Designing a minibinder against a peptidyl-prolyl cis-trans isomerase

An arginine stands out at this site, carrying its positive charge beside a patch of phenylalanine, methionine and leucine side chains. It belongs to the target, a peptidyl-prolyl cis-trans isomerase, an enzyme that speeds rotation of the peptide bond preceding proline.

Target sequence: MITLHTNHGDITLELNHELAPITAENFVQYCKDGFYDNTLFHRVIDGFMIQGGGMTSGLREKPTRATIQNEANNGLSNAVGTIAMARTMEPHSASSQFFININNNTFLDFKSEDMNGWGYCVFGKVTEGMDVVNKIKGVSTGSMGMHQDVPLEEVIITGTTIAE

Starting binder: SKKTTKELVDDFMYIAFLASQDGNTEEEKLELAKKDKELLKETQKKIKKEIKKEYLKTIYLFGKILGGILYDEEVEKLLKEIKNQ

This is the structural model for those sequences.
Amino acid sequence: MITLHTNHGDITLELNHELAPITAENFVQYCKDGFYDNTLFHRVIDGFMIQGGGMTSGLREKPTRATIQNEANNGLSNAVGTIAMARTMEPHSASSQFFININNNTFLDFKSEDMNGWGYCVFGKVTEGMDVVNKIKGVSTGSMGMHQDVPLEEVIITGTTIAE
Amino acid sequence: SKKTTKELVDDFMYIAFLASQDGNTEEEKLELAKKDKELLKETQKKIKKEIKKEYLKTIYLFGKILGGILYDEEVEKLLKEIKNQ
């Protein structure tokens, strides 16, 4: 169990170490490093997802660990309340950024091992704090430089807690 | 093509999200977005022909994502048409 502490409240996650072992361990290691401390939910799209875990105040990118293999072919669906890894267009390029699905985003699910079919790897789900997620999804957003859908008042992950 | 309306909508949404990801180069974003602009046109045409209005809000949301990459007057015009349907 991992809790993301935010300035809007706590979000508690259960990770799927059985179906996404590399991805779940990567996320746990970022939490152990304190990497997510003072990072933002920097991209919020109501009706779709909330994304964060890579940028600090002012949209400053943090240096990440190595990229990981995409485990999206694990049978988990981008259903509402699940957590998945963000990445570039390259299938095996996830590092620290993640998103929480606000809708059943099944169009993001694995279809085939090619550029357009790899999908986005679900590696866990929210078990407590969906009310917090629902608050965050509704914040006012705008553009900041080249970034779209940025919360006008920063939504900050203030810390993480790993519980057994 | 033999793709269903749902398959076209899903493909459009997927490519819009993929193109918009942090870490893609501007050239990569634009290349994907130009392909997705053609998917948007095809998808809207099929929605209109088949009178499948349930997809309009979805393609509008992701069309705005696409518009944030391309800044294209044709995309903006399509978005206004979709919004007004």

All structures and effects on binding described here are computed by a model, and none is measured. The binder has 85 residues and meets the target through three helices and adjoining loops. Each round makes substitutions in the template, the best binder up to that point, and is judged against it.

Problem: In round 1, what does S20→P do to the binder's first helix?

Solution: Predicted binding is greatly reduced. S20 hydrogen-bonds to the target's arginine, R43, whereas the proline variant cannot be placed reliably. Proline has no hydroxyl or backbone NH, so it probably both removes that bond and strains the helix.

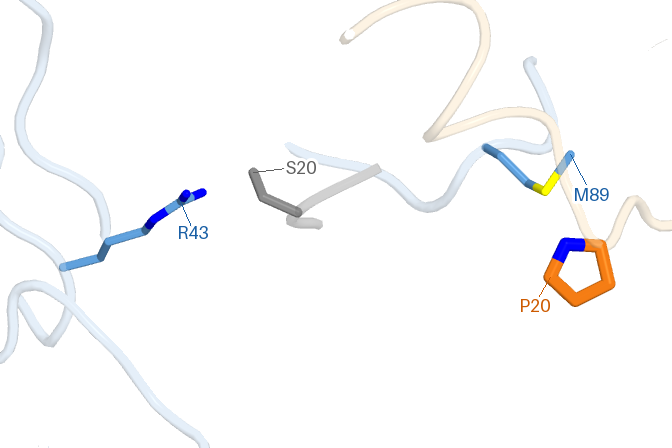
S20→P overlaid on the template's pose near target R43 and M89, with the old side chain gray, the new one orange and target residues blue. These views use one predicted model apiece and draw its polar contacts as dashes; the text goes by what most predictions agree on, which may be fewer bonds.

Problem: Round 2 tries L32→R in the second helix. How does it fare?

Solution: It comes out far behind in the prediction. L32 rests against target M89, and with arginine the model finds no convincing complex. A charged group is likely a poor partner for that greasy side chain.

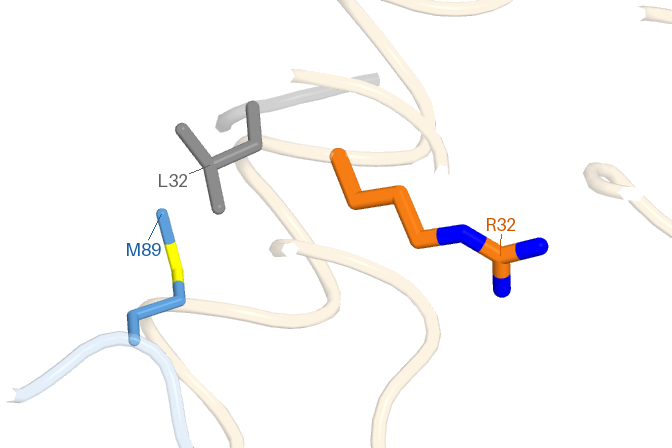
L32→R beside target M89.

Problem: What follows from Y71→Q, in the loop after the third helix, in round 3?

Solution: Predicted binding is essentially unchanged. The tyrosine hydrogen-bonds to target Q148, while glutamine makes no lasting contact, suggesting that this bond contributes little. The template keeps Y71.

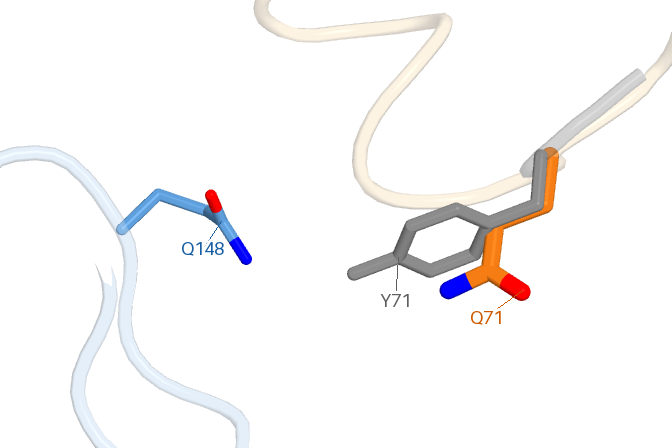
Y71→Q beside target Q148.

Problem: Round 4 puts D22→L in the loop after the first helix. What is the effect?

Solution: The modelled interface deteriorates sharply. D22 hydrogen-bonds to target H42 and Q97, and the variant's position is uncertain. Leucine can make neither bond and would probably leave those polar groups without a partner.

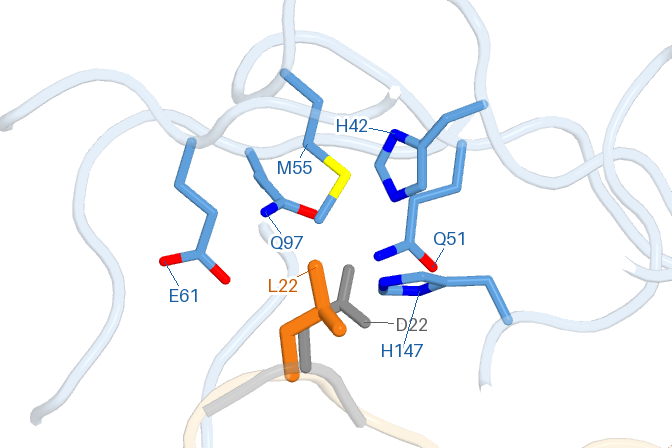
D22→L among target H42, Q51, M55, E61, Q97 and H147.

Problem: How do Y14→P in the first helix and G68→A in the third perform in round 5?

Solution: Predicted affinity is much lower, with no dependable binding arrangement. Y14 lies against target F107, L108, N116, G119 and Y120, and hydrogen-bonds to R87 and the G119 backbone. G68 only grazes target Q148. Trading so well-connected a ring for a helix breaker is the likelier cause, though neither substitution is tested alone.

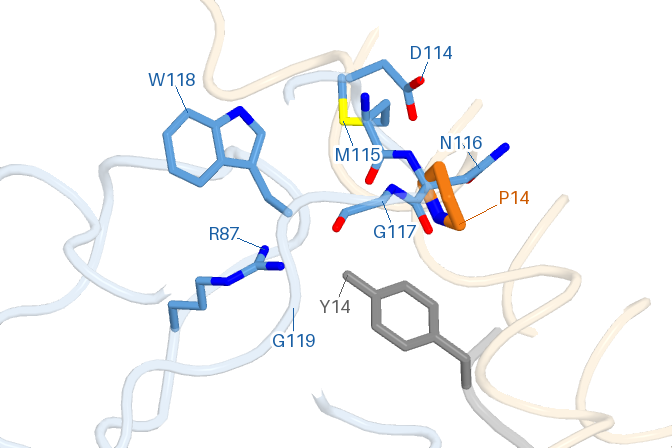
Y14→P superimposed on the template's pose near target R87 and the stretch from D114 to G119.

Problem: Round 6 combines Q21→T in the first loop with F62→L in the third helix. What happens?

Solution: The pair is expected to hurt badly, and the binder no longer docks convincingly. Q21 lies along target R87 and hydrogen-bonds to its backbone, while F62 meets target F48 and F107. Both replacements are smaller, so either could fall short of its partners.

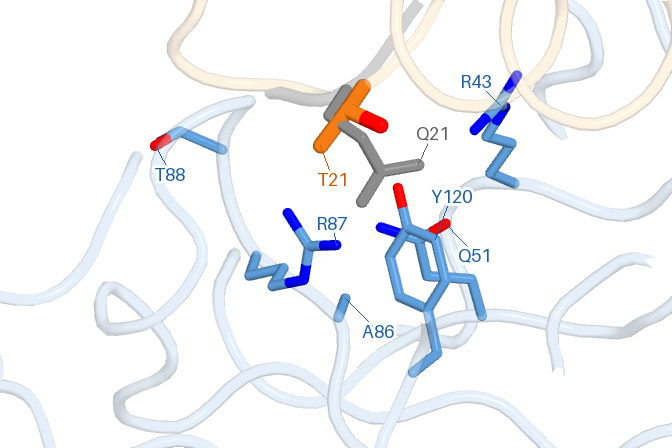
Q21→T near target R43, Q51, A86, R87, T88 and Y120.

Problem: Where does M13→Q, in the first helix, leave the design in round 7?

Solution: Predicted binding is greatly improved, and this variant becomes the template. Methionine and glutamine both lean on target F107, so the contacts do not explain the gain. Possibly glutamine covers the ring while its polar tip is better suited to nearby water.

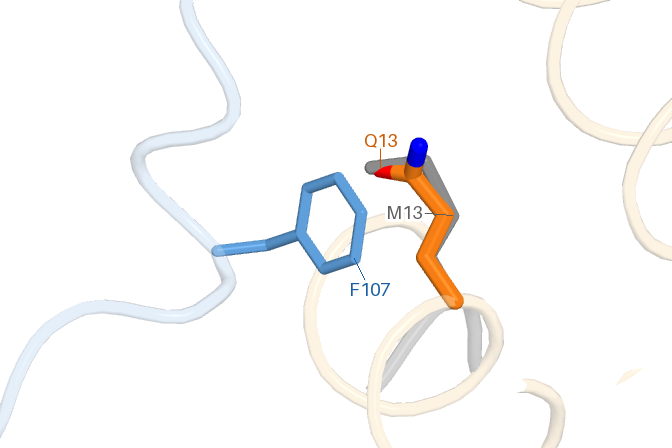
M13→Q beside target F107.

Problem: Round 8 changes the second helix with E26→R and E28→F. What results?

Solution: Predicted affinity falls a long way. Position 26 still only brushes target M146, and position 28 still meets target M89. However, binder L32 loses contact with M89, and binder D11 loses its salt bridge to target K111. The binder may have shifted, but which substitution is responsible is unclear.

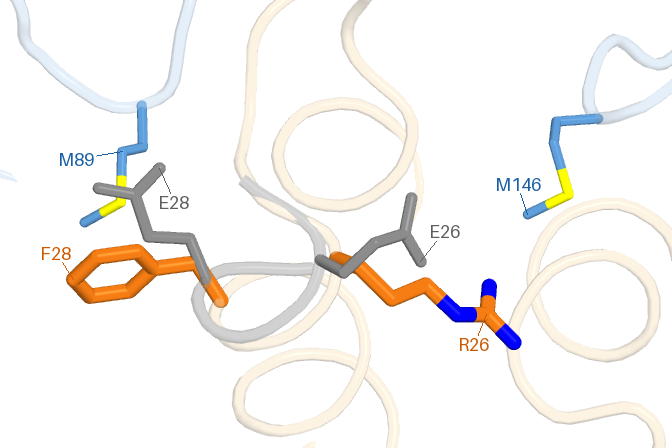
E28→F and E26→R with target M89 and M146.

Problem: What do F17→Q and L18→N, neighbors in the first helix, do in round 9?

Solution: Predicted binding is heavily reduced, and no trustworthy complex emerges. F17 nestles among target F48, M49, F99, L108 and Y120, while L18 touches target M89. Polar amides are probably poor replacements on these largely nonpolar surfaces, though their effects cannot be separated.

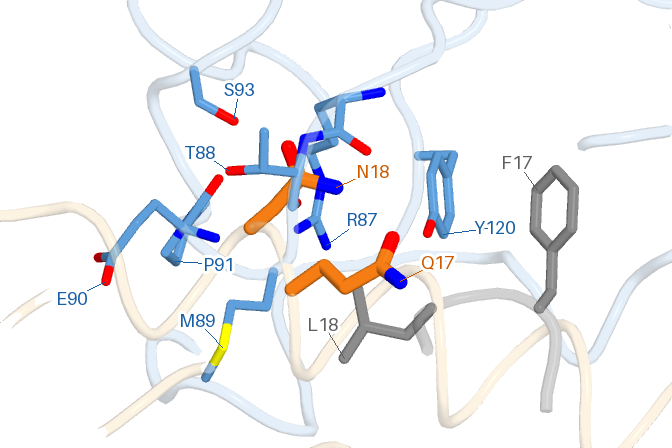
F17→Q and L18→N overlaid on the template's pose near target R87, T88, M89, E90, P91, S93 and Y120.

Problem: Round 10 reverses a charge in the third helix with E54→K. Does it matter?

Solution: The variant lands far behind in the prediction. Neither side chain has a stable contact with the target. Elsewhere, binder Q21 gains contact with target Y120, and binder I65 parts from target F48. These shifts do not readily explain so large a drop, which may be an indirect effect on the binder's helices.

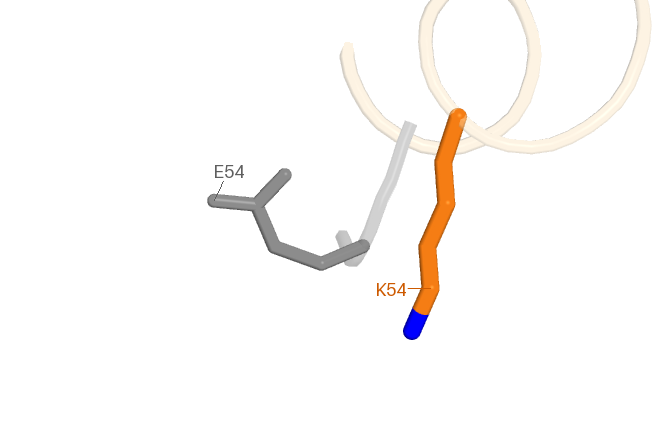
E54→K with the old binder overlaid on the new pose and no target residue close enough to show.

Problem: How does L18→K in the first helix compare in round 11?

Solution: Predicted affinity is much lower. Like leucine, lysine touches target M89, and it adds hydrogen bonds to target N116 and the M115 backbone. Meanwhile, binder D11 loses its salt bridge to target K111, and binder Q21 its bond to the target's R87 backbone. The new bonds may come at the cost of the helix's overall fit.

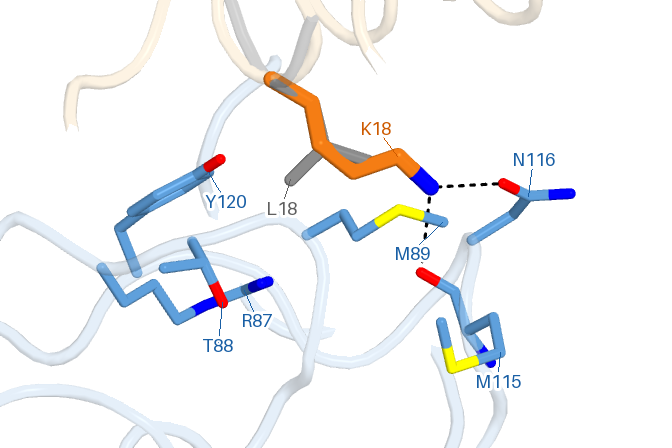
L18→K near target R87, T88, M89, M115, N116 and Y120.

Problem: Round 12 pairs K35→M in the second helix with L61→Y in the third. What is the outcome?

Solution: The modelled interface deteriorates severely, leaving the binder's placement in doubt. K35 has no persistent target contact, while L61 sits against target I45. Tyrosine may be too bulky there, although an indirect effect of K35→M remains possible.

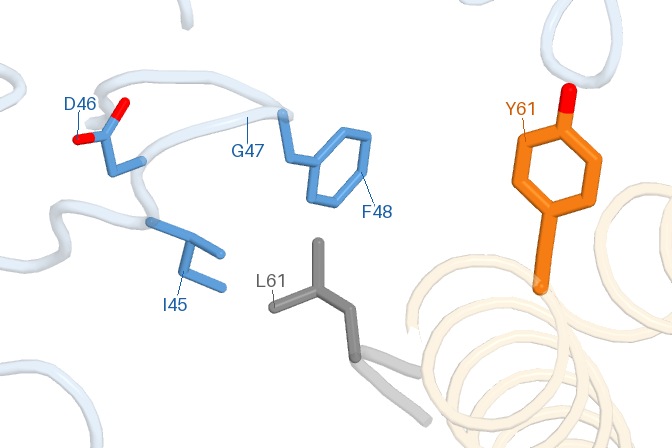
L61→Y superimposed on the template's pose near target I45, D46, G47 and F48.

Problem: What does Q21→H do in the first loop in round 13?

Solution: It is expected to hurt considerably. Histidine touches target A86, R87 and T88 but lacks glutamine's bond to the R87 backbone. Next door, binder D22 gives up target H42 and Q97 and bonds to H147 instead. The ring seems to disturb how the loop sits.

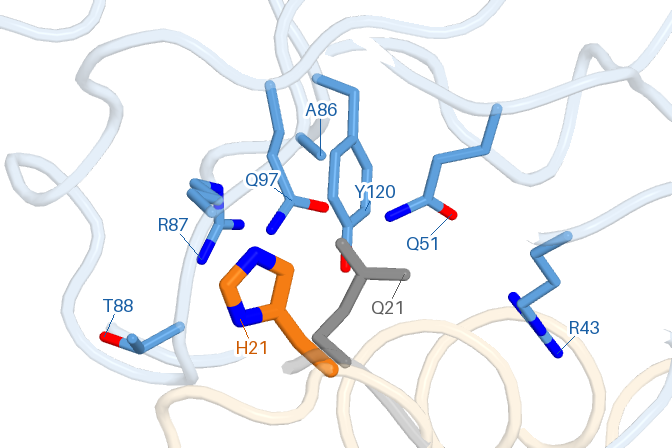
Q21→H near target R43, Q51, A86, R87, T88, Q97 and Y120.

Problem: Round 14 tries D10→N in the first helix with Q21→N in the loop. How do they compare?

Solution: Predicted binding is reduced by a wide margin. N10 touches target F107 as D10 does. N21 keeps the bond to the target's R87 backbone and adds bonds to Y120 and the T88 backbone, but binder F17 loses contact with target M49. The shorter amide may pull the helix out of place, or the lost charge at position 10 may matter.

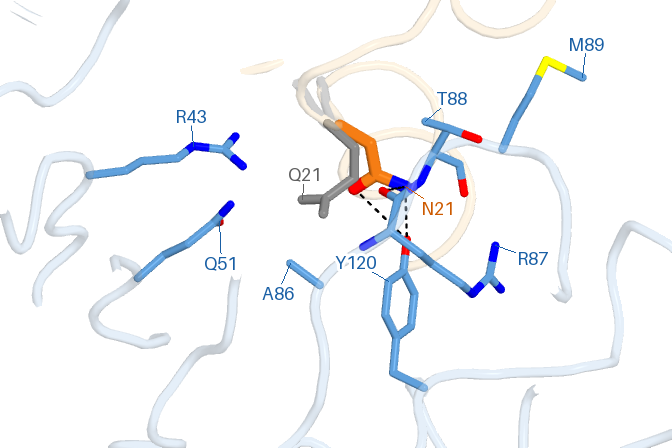
Q21→N near target R43, Q51, A86, R87, T88, M89 and Y120.

Problem: What comes of F17→I in the first helix with D22→S in the loop, in round 15?

Solution: The pair finishes far behind in the prediction, without a credible docked structure. Isoleucine is hydrophobic but may underfill the pocket around target F48, M49 and F99. Serine may be too short to bridge target H42 and Q97 as aspartate does. Either could account for the loss.

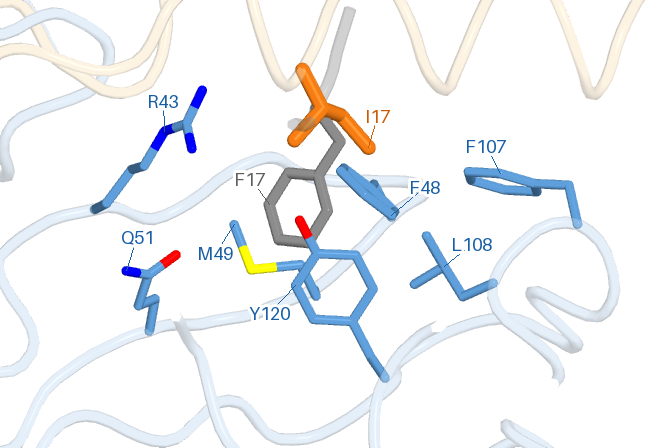
F17→I overlaid on the template's pose near target R43, F48, M49, Q51, F107, L108 and Y120.

Problem: Round 16 makes F17→L in the first helix and Q21→R in the loop. What does the model predict?

Solution: Predicted affinity drops steeply, and the binding geometry is unresolved. Leucine lacks the broad ring that F17 sets in the target's pocket, and arginine would bring a positive charge close to target R87. Both are plausible causes, and neither is isolated.

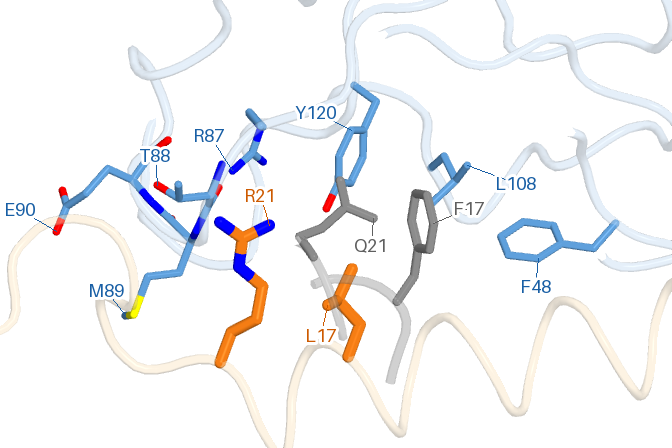
F17→L and Q21→R superimposed on the template's pose near target F48, R87, T88, M89, E90, L108 and Y120.

Problem: How do E26→M in the second helix and G67→N in the third fare in round 17?

Solution: The modelled interface improves, and both substitutions enter the template. Where E26 only skims target M146, methionine settles against it, a natural pairing of nonpolar side chains. Position 67 has no regular target contact before or after. The methionine contact is the visible explanation, but the credit belongs to the pair.

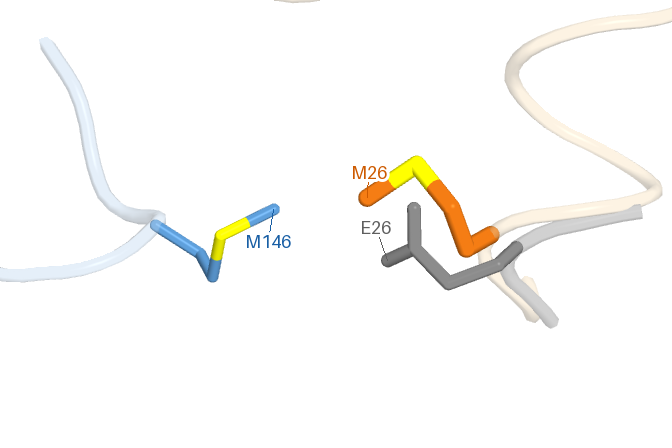
E26→M beside target M146.

The best design overall carries M13→Q, E26→M and G67→N. Its interface is confidently modelled, and its predicted binding is far better than that of the starting binder.

Final binder: SKKTTKELVDDFQYIAFLASQDGNTMEEKLELAKKDKELLKETQKKIKKEIKKEYLKTIYLFGKILNGILYDEEVEKLLKEIKNQ

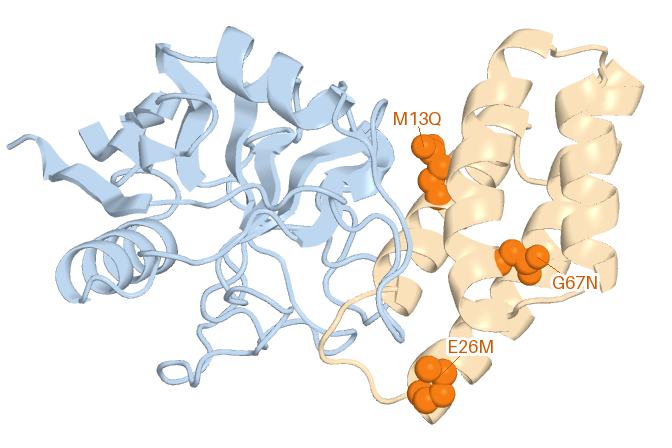
The final complex, with the target pale blue, the binder pale orange and side chains that differ from the start as orange spheres.

The predictions favor an aromatic core on the binder: F17 in the pocket of target F48, M49, F99, L108 and Y120, Y14 beside it with a polar tip for hydrogen bonding, and F62 against target F48 and F107. These positions change only in combination with others, so their individual importance is inferred. Around them, the favored design has leucines at 18 and 32 against target M89, aliphatic L61 and I65 against target I45, and methionine at 26 against target M146, introduced alongside N67.

On the polar side, the predictions favor binder S20 for target R43, a glutamine at 21 for the target's R87 backbone, and D22 for target H42 and Q97. Glutamine is preferred to methionine at 13, and glutamate to lysine at 54, whereas the bond made by binder Y71 appears dispensable. They argue against proline in the first helix, positive charges at 18 or 32, a greasy side chain at 22, and extra hydrogen bonds that come at the expense of existing contacts.